# Side-chain changes in a nanobody against the transcriptional antiterminator Rof

The target is the transcriptional antiterminator Rof from Xanthomonadales, and the sequence used may represent one domain of it.

Target sequence: MPAMPDTPVPYVPINCEFHDVLEATATRRATVVIRFLDDAGLPQQRDTRIVTLSARDGIEYAELATGERVRLDRLLDVDGTALADFATPE

Starting nanobody (VHH) sequence: EVQLVESGGGLVQPGRSLTLSCAASGFTSIIVLIGWYRQAPGKQRELVAAILGFILLYADSVKGRFTISRDNAKNSIYLQMNSLRPEDTALYYCAALTSSNLNYLYWGQGTQVTVSS

In silico complex, binder last:
Amino acid sequence: MPAMPDTPVPYVPINCEFHDVLEATATRRATVVIRFLDDAGLPQQRDTRIVTLSARDGIEYAELATGERVRLDRLLDVDGTALADFATPE
Amino acid sequence: EVQLVESGGGLVQPGRSLTLSCAASGFTSIIVLIGWYRQAPGKQRELVAAILGFILLYADSVKGRFTISRDNAKNSIYLQMNSLRPEDTALYYCAALTSSNLNYLYWGQGTQVTVSS
Repeated sequence: MPAMPDTPVPYVPINCEFHDVLEATATRRATVVIRFLDDAGLPQQRDTRIVTLSARDGIEYAELATGERVRLDRLLDVDGTALADFATPE
Repeated sequence: EVQLVESGGGLVQPGRSLTLSCAASGFTSIIVLIGWYRQAPGKQRELVAAILGFILLYADSVKGRFTISRDNAKNSIYLQMNSLRPEDTALYYCAALTSSNLNYLYWGQGTQVTVSS
């Protein structure tokens, strides 16, 4: 699991900002529209709440009130906040 | 009209490599996810590798062997498949999600990859 490092090397800002959105959403206990990829990589939509964020074997999850556990890197959109940025330079 | 056109499939021996290409055209909204799915006979279609914004996604079964990449100048993505195994035999599809409808995957026609000794 990533620990808070003492080093000056910054975290990847987008992951930290997205993680903050998820934490805020869970803390508010808001029922929101959540779009994600299921275990087969197919898009799904739920109108539900993020109960908590968890980690297992180095993988972070959003635990939904539906009982579903979604990897954070499989989230497409939470309450209108999209995971993906438009441009990924190569 | 939206098109995803795959190429590069074929018959290869185990342990060999193959590169798939997908050319995307006709998209009027932003592509949020683009990548590769596969369907083996008698199995459900599954994600293999995709680019989701800044994040690269890989199925656990292909991590370390397959690499997805994008060439924006050609509006194309590629799947480099190394150390191929018979279990990788499947019809491989290019697929995309757009910002205008996150509930609908656009699909290509598929390209067959067969790994056989």

The site combines hydrophobic target residues (Leu37, Pro43, Leu76, Leu83), charged ones (Arg35, Asp73, Arg74, Asp77) and the loop backbone at Ala40 and Gly41. The binder meets it with its CDR loops and part of its framework. Numbering is sequential along each chain and follows no antibody scheme.

All structures and binding outcomes here are computed predictions, not laboratory measurements. Each round ranks a binder variant against the parent, the best design so far.

## Round 1: L52H+L97I

Binder Leu52 in CDR2 rests against target Leu76 and Leu83, and binder Leu97 in CDR3 against target Pro43 and Leu76. With both changes, the complex is predicted to be far more stable, and the variant becomes the parent.

His52 keeps the packing and adds hydrogen bonds to the target backbone at Asp73 and Leu75, while Ile97 retains only Leu76. Binder Val32 and Ile55 gain target Ala84 and Ile14, respectively. The hydrogen bonds plausibly help, but the two changes are not tested separately.

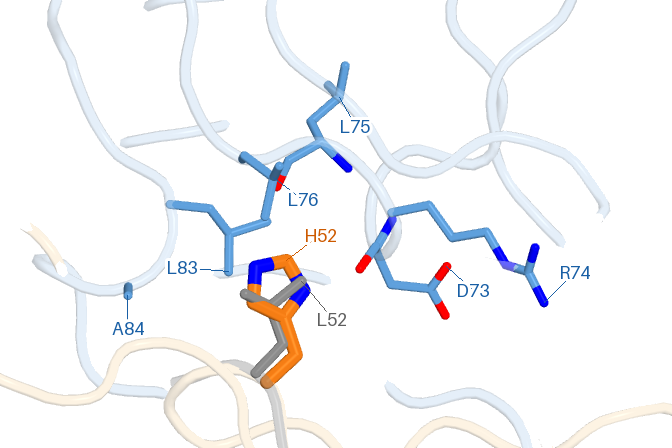
L52H near target Asp73, Leu75, Leu76 and Leu83, with the old side chain gray, the new one orange and target residues blue. Each close-up shows one of several predicted models, with close polar atoms joined by dashes; the discussion ignores those that don't recur across predictions.

## Round 2: N103L

Binder Asn103 in CDR3 forms a hydrogen bond with target Gln45. Predicted target engagement improves with N103L, which is carried forward.

Leu103 lies across target Arg35, Pro43, Gln44 and Gln45. Broad packing on this strand surface probably outweighs a hydrogen bond for which water competes.

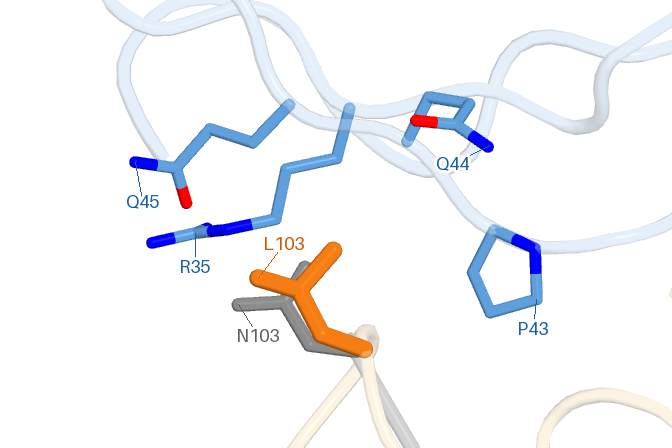
N103L beside target Arg35, Pro43, Gln44 and Gln45.

## Round 3: F54G

In the parent, Phe54 of CDR2 contacts target Phe86, Ala87 and Thr88. It would seem that F54G leaves predicted affinity higher, and the change is kept.

Gly54 only grazes target Ala87, so added contact cannot explain the gain. Removing the ring may let the loop settle with less strain.

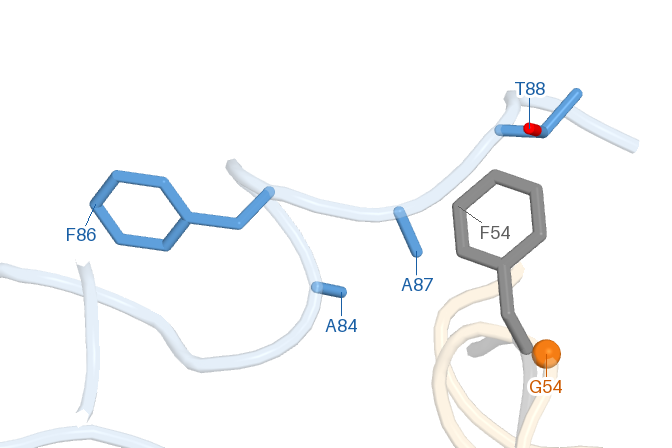
F54G beside target Phe86, Ala87 and Thr88.

## Round 4: I30R+H52L

Binder Ile30 in CDR1 has no consistent target partner, whereas His52 bonds to the backbone of target Asp73 and touches Leu76 and Leu83. Computed binding is down with this pair, so the parent stays.

Arg30 forms a salt bridge with target Asp85, but Leu52 keeps only target Leu76. The bridge apparently fails to repay the loss of histidine's interactions.

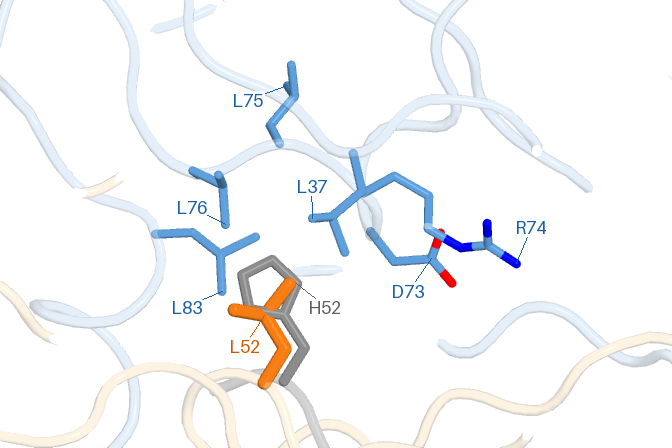
H52L among target Asp73, Leu76 and Leu83.

## Round 5: L57R+L102K

Binder Leu57 in CDR2 touches target Asp73, and binder Leu102 in CDR3 sits against target Arg35, Leu76 and Asp77. The pair is predicted to be a major setback and is dropped.

Arg57 lies close to target Arg74, Lys102 hardly reaches target Arg35, and binder Leu103 loses target Gln44 and Gln45. Both changes put positive charge near arginine, so repulsion may compound the lost packing.

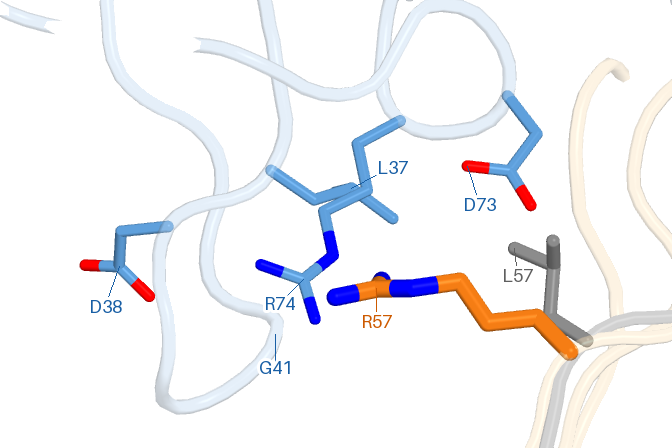
L57R near target Asp73 and Arg74.

## Round 6: H52R

Binder His52 combines a hydrogen bond to the target's Asp73 backbone with packing against Leu76 and Leu83. If the binder acquires H52R, the complex is expected to be much less stable. The parent is retained.

Arg52 bonds to the backbone of target Leu75 and keeps Leu83, but binder Val32, Ile55 and Ile97 all lose contacts. The long, charged side chain probably disturbs the surrounding fit.

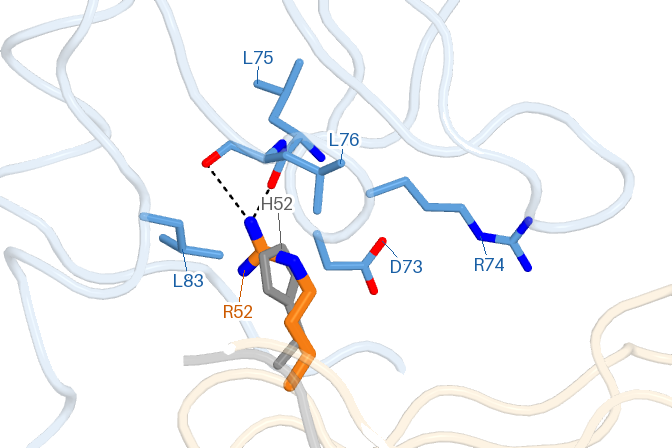
H52R with target Asp73, Leu75, Leu76 and Leu83.

## Round 7: H52Y

Tyrosine replaces the same binder histidine, which sits against target Asp73, Leu76 and Leu83. Modelled engagement is greatly reduced, and histidine stays.

Tyr52 touches both leucines but bonds to the backbone of target Leu75 instead of Asp73. Binder Ile55, Ile97 and Leu102 lose contacts, suggesting that a polar ring must also be compact to fit here.

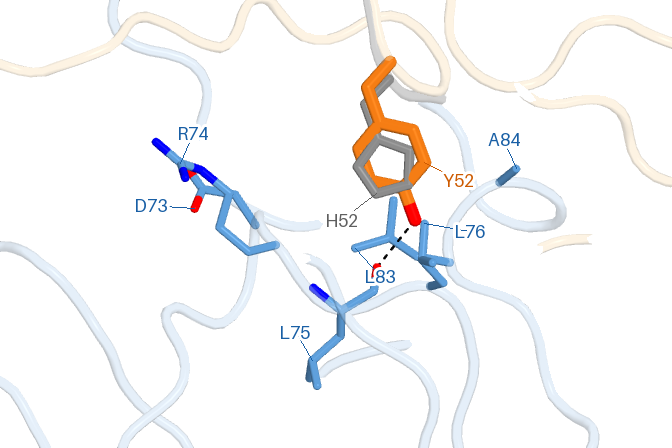
H52Y with target Asp73, Leu75, Leu76 and Leu83.

## Round 8: I30P+H52L

Binder Ile30 makes no lasting contact, while His52 engages the target's Asp73 backbone, Leu76 and Leu83. The pair appears to leave predicted affinity far lower and is not kept.

Pro30 also finds no partner, and Leu52 again holds only target Leu76. The drop exceeds that in round 4, perhaps because proline offers no salt bridge or constrains CDR1.

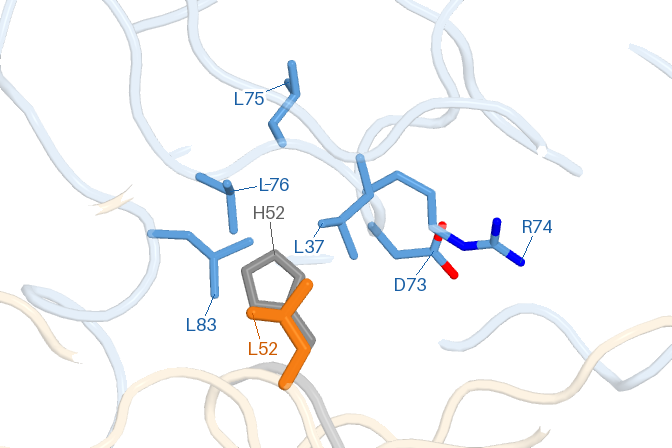
H52L beside target Asp73, Leu76 and Leu83.

## Round 9: G53M

Binder Gly53 in CDR2 lightly brushes target Leu83, Ala84 and Ala87. With G53M, computed binding falls, and the parent stands.

Met53 packs against target Ala84 and Ala87, but binder Val32 loses Ala84 and binder Ile97 shifts from target Leu76 to Pro43. Methionine seems to gain its contacts at the expense of existing ones.

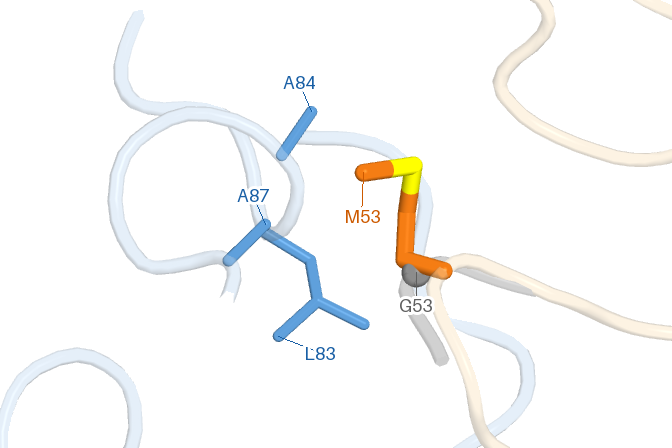
G53M near target Leu83, Ala84 and Ala87.

## Round 10: I55R+L105A

Binder Ile55 in CDR2 contacts target Ile14 and Asp73, and binder Leu105 in CDR3 covers target Pro43. The predictions make this pair a likely setback, and it is set aside.

Arg55 reaches target Val12, Ile14 and Thr88 and bonds to the backbone of Pro13, whereas Ala105 has no stable contact. Lost packing at 105 may outweigh these additions, although either change could be responsible.

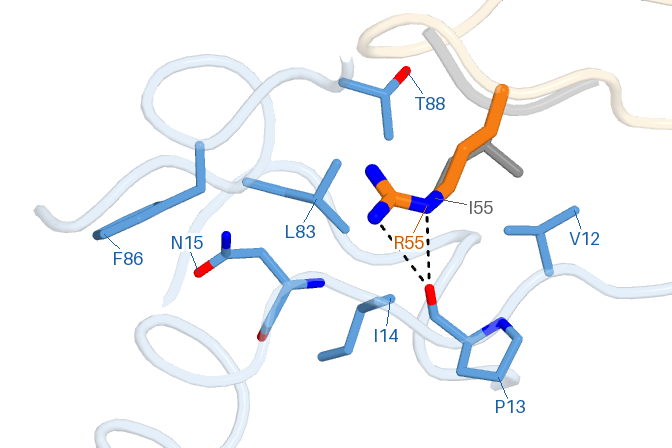
I55R with target Val12, Pro13, Ile14 and Thr88.

## Round 11: I55L+L57I

Binder Ile55 and Leu57 both touch target Asp73, and the former also meets target Ile14. Assuming both changes, the modelled complex is about as stable as before, so the parent remains.

Leu55 contacts target Val12 and Ile14, and Ile57 contacts target Asp73 and Arg74. Binder Tyr58 adds a backbone hydrogen bond with Arg74, without evident benefit. Conserved size and hydrophobicity probably explain the tolerance.

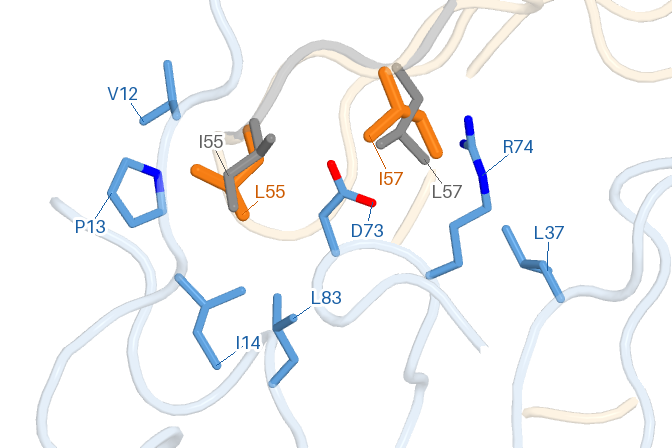
I55L+L57I near target Val12, Ile14, Asp73 and Arg74.

## Round 12: L103F

Binder Leu103 spans target Arg35, Pro43, Gln44 and Gln45. The predicted effect of L103F is sharply reduced engagement, and leucine is retained.

Phe103 keeps all but Arg35, while neighboring binder Leu102 loses target Arg35 and Leu76. The larger ring may push that neighbor out of place.

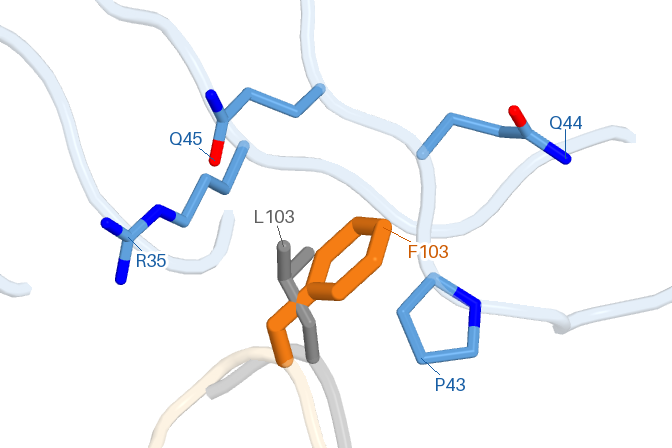
L103F beside target Arg35, Pro43, Gln44 and Gln45.

## Round 13: L102A

Binder Leu102 nestles among target Arg35, Leu76 and Asp77. L102A would seem to leave computed affinity much lower and is discarded.

Ala102 makes only glancing contact with Arg35. Binder His52 also loses its bond to target Asp73, and binder Ile97 and Leu103 lose packing, so leucine may steady the wider interface.

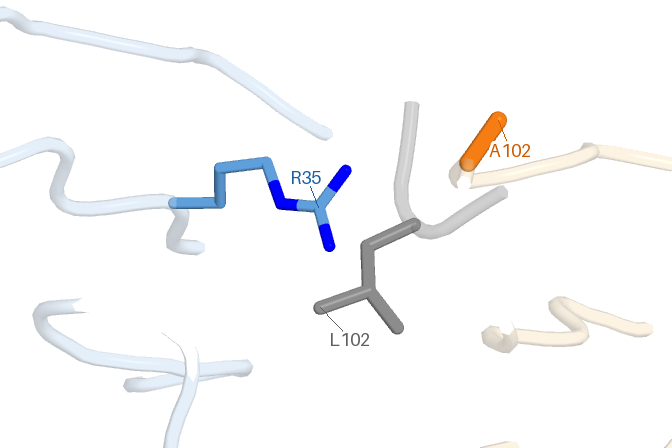
L102A near target Arg35, with the old binder superimposed on the new pose.

## Round 14: L33F+L105F

Binder Leu33 in CDR1 meets target Leu37, and binder Leu105 meets target Pro43. Predicted binding drops steeply with the two phenylalanines, and neither is kept.

Each ring retains the old partner, but binder Tyr58, Leu102 and Leu103 lose target Val9, Leu76 and Pro43, respectively. Extra bulk at one or both positions probably hinders close approach elsewhere.

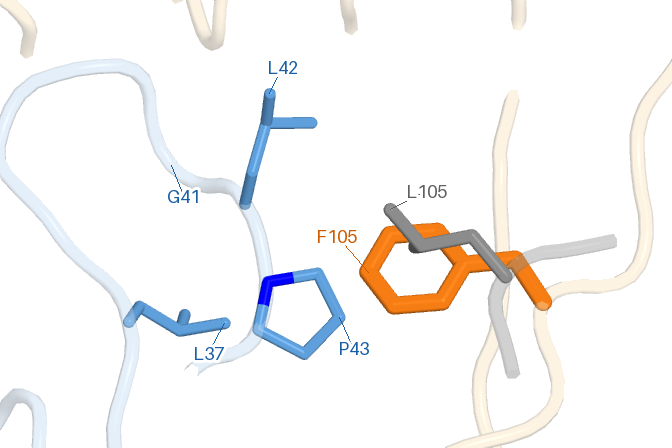
L105F near target Leu37, Leu42 and Pro43.

## Round 15: L102M

Methionine replaces binder Leu102, the partner of target Arg35, Leu76 and Asp77. The change is expected to be a large setback, so the parent stays.

Met102 scarcely meets Arg35, and binder His52, Ile97 and Leu103 lose the same contacts as with alanine. Hydrophobicity alone seems insufficient, and leucine's branched shape probably matters.

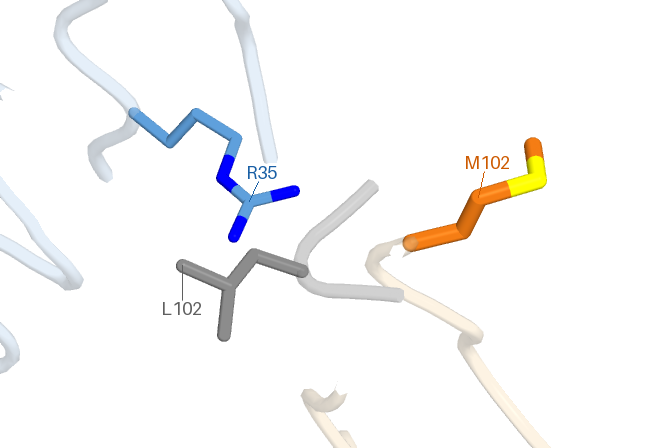
L102M near target Arg35, with the old binder overlaid on the new pose.

## Round 16: G54W

Binder Gly54 only skims target Ala87. With tryptophan there, the complex is predicted to be less stable, and glycine remains.

Trp54 does pack against Ala87. As with the starting phenylalanine, accommodating a large ring may cost more than its contact returns.

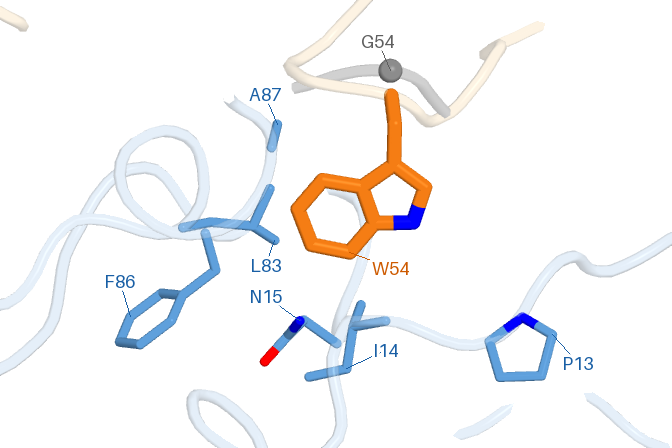
G54W near target Ile14, Phe86 and Ala87.

## Round 17: Y58F

Binder Tyr58 in CDR2 leans on target Val9. Modelled engagement with Y58F is comparable to that of the parent, which is retained.

Phe58 gives up Val9 and just brushes target Arg74, suggesting that neither the hydroxyl nor the Val9 contact contributes much.

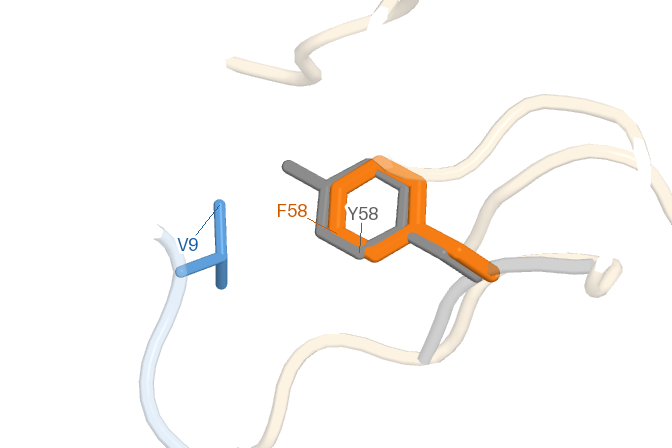
Y58F with target Val9.

## Round 18: G53A

Binder Gly53 lies at the edge of contact with target Leu83, Ala84 and Ala87. G53A appears to leave predicted affinity about where it was and is not adopted.

Ala53 packs against target Leu83 and Ala84, while binder His52 loses Leu83. A methyl group seems to fit where methionine is too large, with gains and losses roughly balanced.

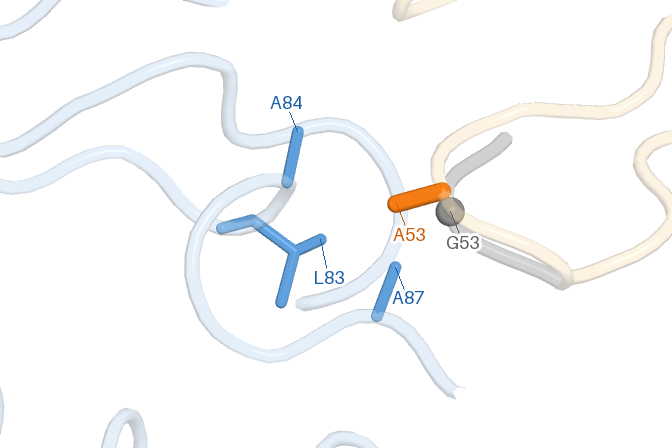
G53A beside target Leu83, Ala84 and Ala87.

## Round 19: H52R+L105Y

Binder His52 engages the target's Asp73 backbone, Leu76 and Leu83, and binder Leu105 rests on target Pro43. Computed binding is far down with this pair, and the parent stands.

The variant cannot be placed reliably on the target, so contacts offer no explanation. H52R alone is strongly unfavorable in round 6, leaving the effect of L105Y unknown.

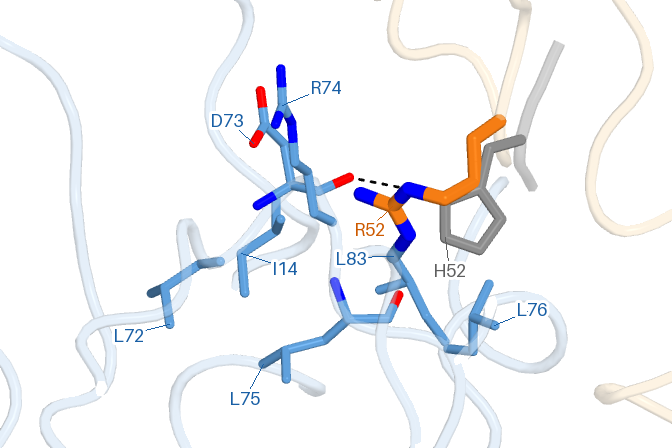
H52R with target Asp73, Leu75, Leu76 and Leu83.

## The best design and what the target favors

The top-ranked design is the round 3 variant, carrying L52H+F54G+L97I+N103L. It is predicted to bind far better than the start, and its interface is modelled with confidence.

Final sequence: EVQLVESGGGLVQPGRSLTLSCAASGFTSIIVLIGWYRQAPGKQRELVAAIHGGILLYADSVKGRFTISRDNAKNSIYLQMNSLRPEDTALYYCAAITSSNLLYLYWGQGTQVTVSS

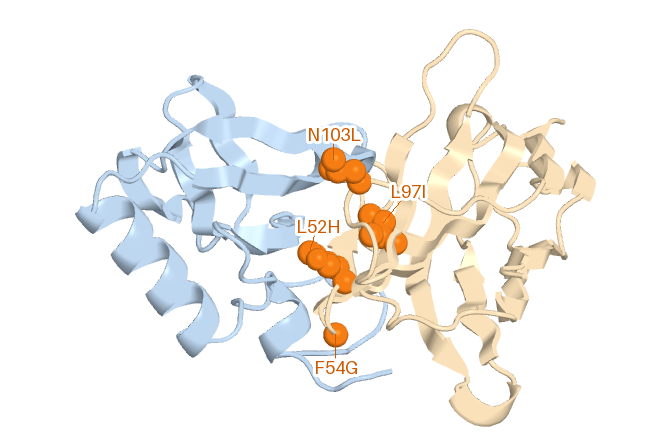
The whole final complex, with the target pale blue, the binder pale orange and side chains that differ from the start as orange spheres.

The predictions favor an interface built around binder positions 52, 102 and 103. Position 52 suits histidine, a compact polar ring that bonds to the target's Asp73 backbone while packing against Leu76 and Leu83. Position 102 favors leucine over alanine or methionine, and position 103 favors leucine over asparagine or phenylalanine.

Aliphatic binder residues support this core: Leu33 on target Leu37, Ile97 on target Leu76 and Leu105 on target Pro43, although none is varied alone. Framework Tyr37 and Leu47 bond to the target backbone at Gly41 and Ala40, and their importance is untested. In CDR2, the predictions prefer glycine or alanine at 53 and glycine over large rings at 54. They tolerate phenylalanine at 58 and the paired exchange of isoleucine and leucine at 55 and 57.

The predictions disfavor arginine or tyrosine at 52, the paired phenylalanines at 33 and 105, and the paired positive charges near target Arg35 and Arg74. Overall they favor closely fitting side chains of modest size, since a new contact seldom helps when established ones are lost with it.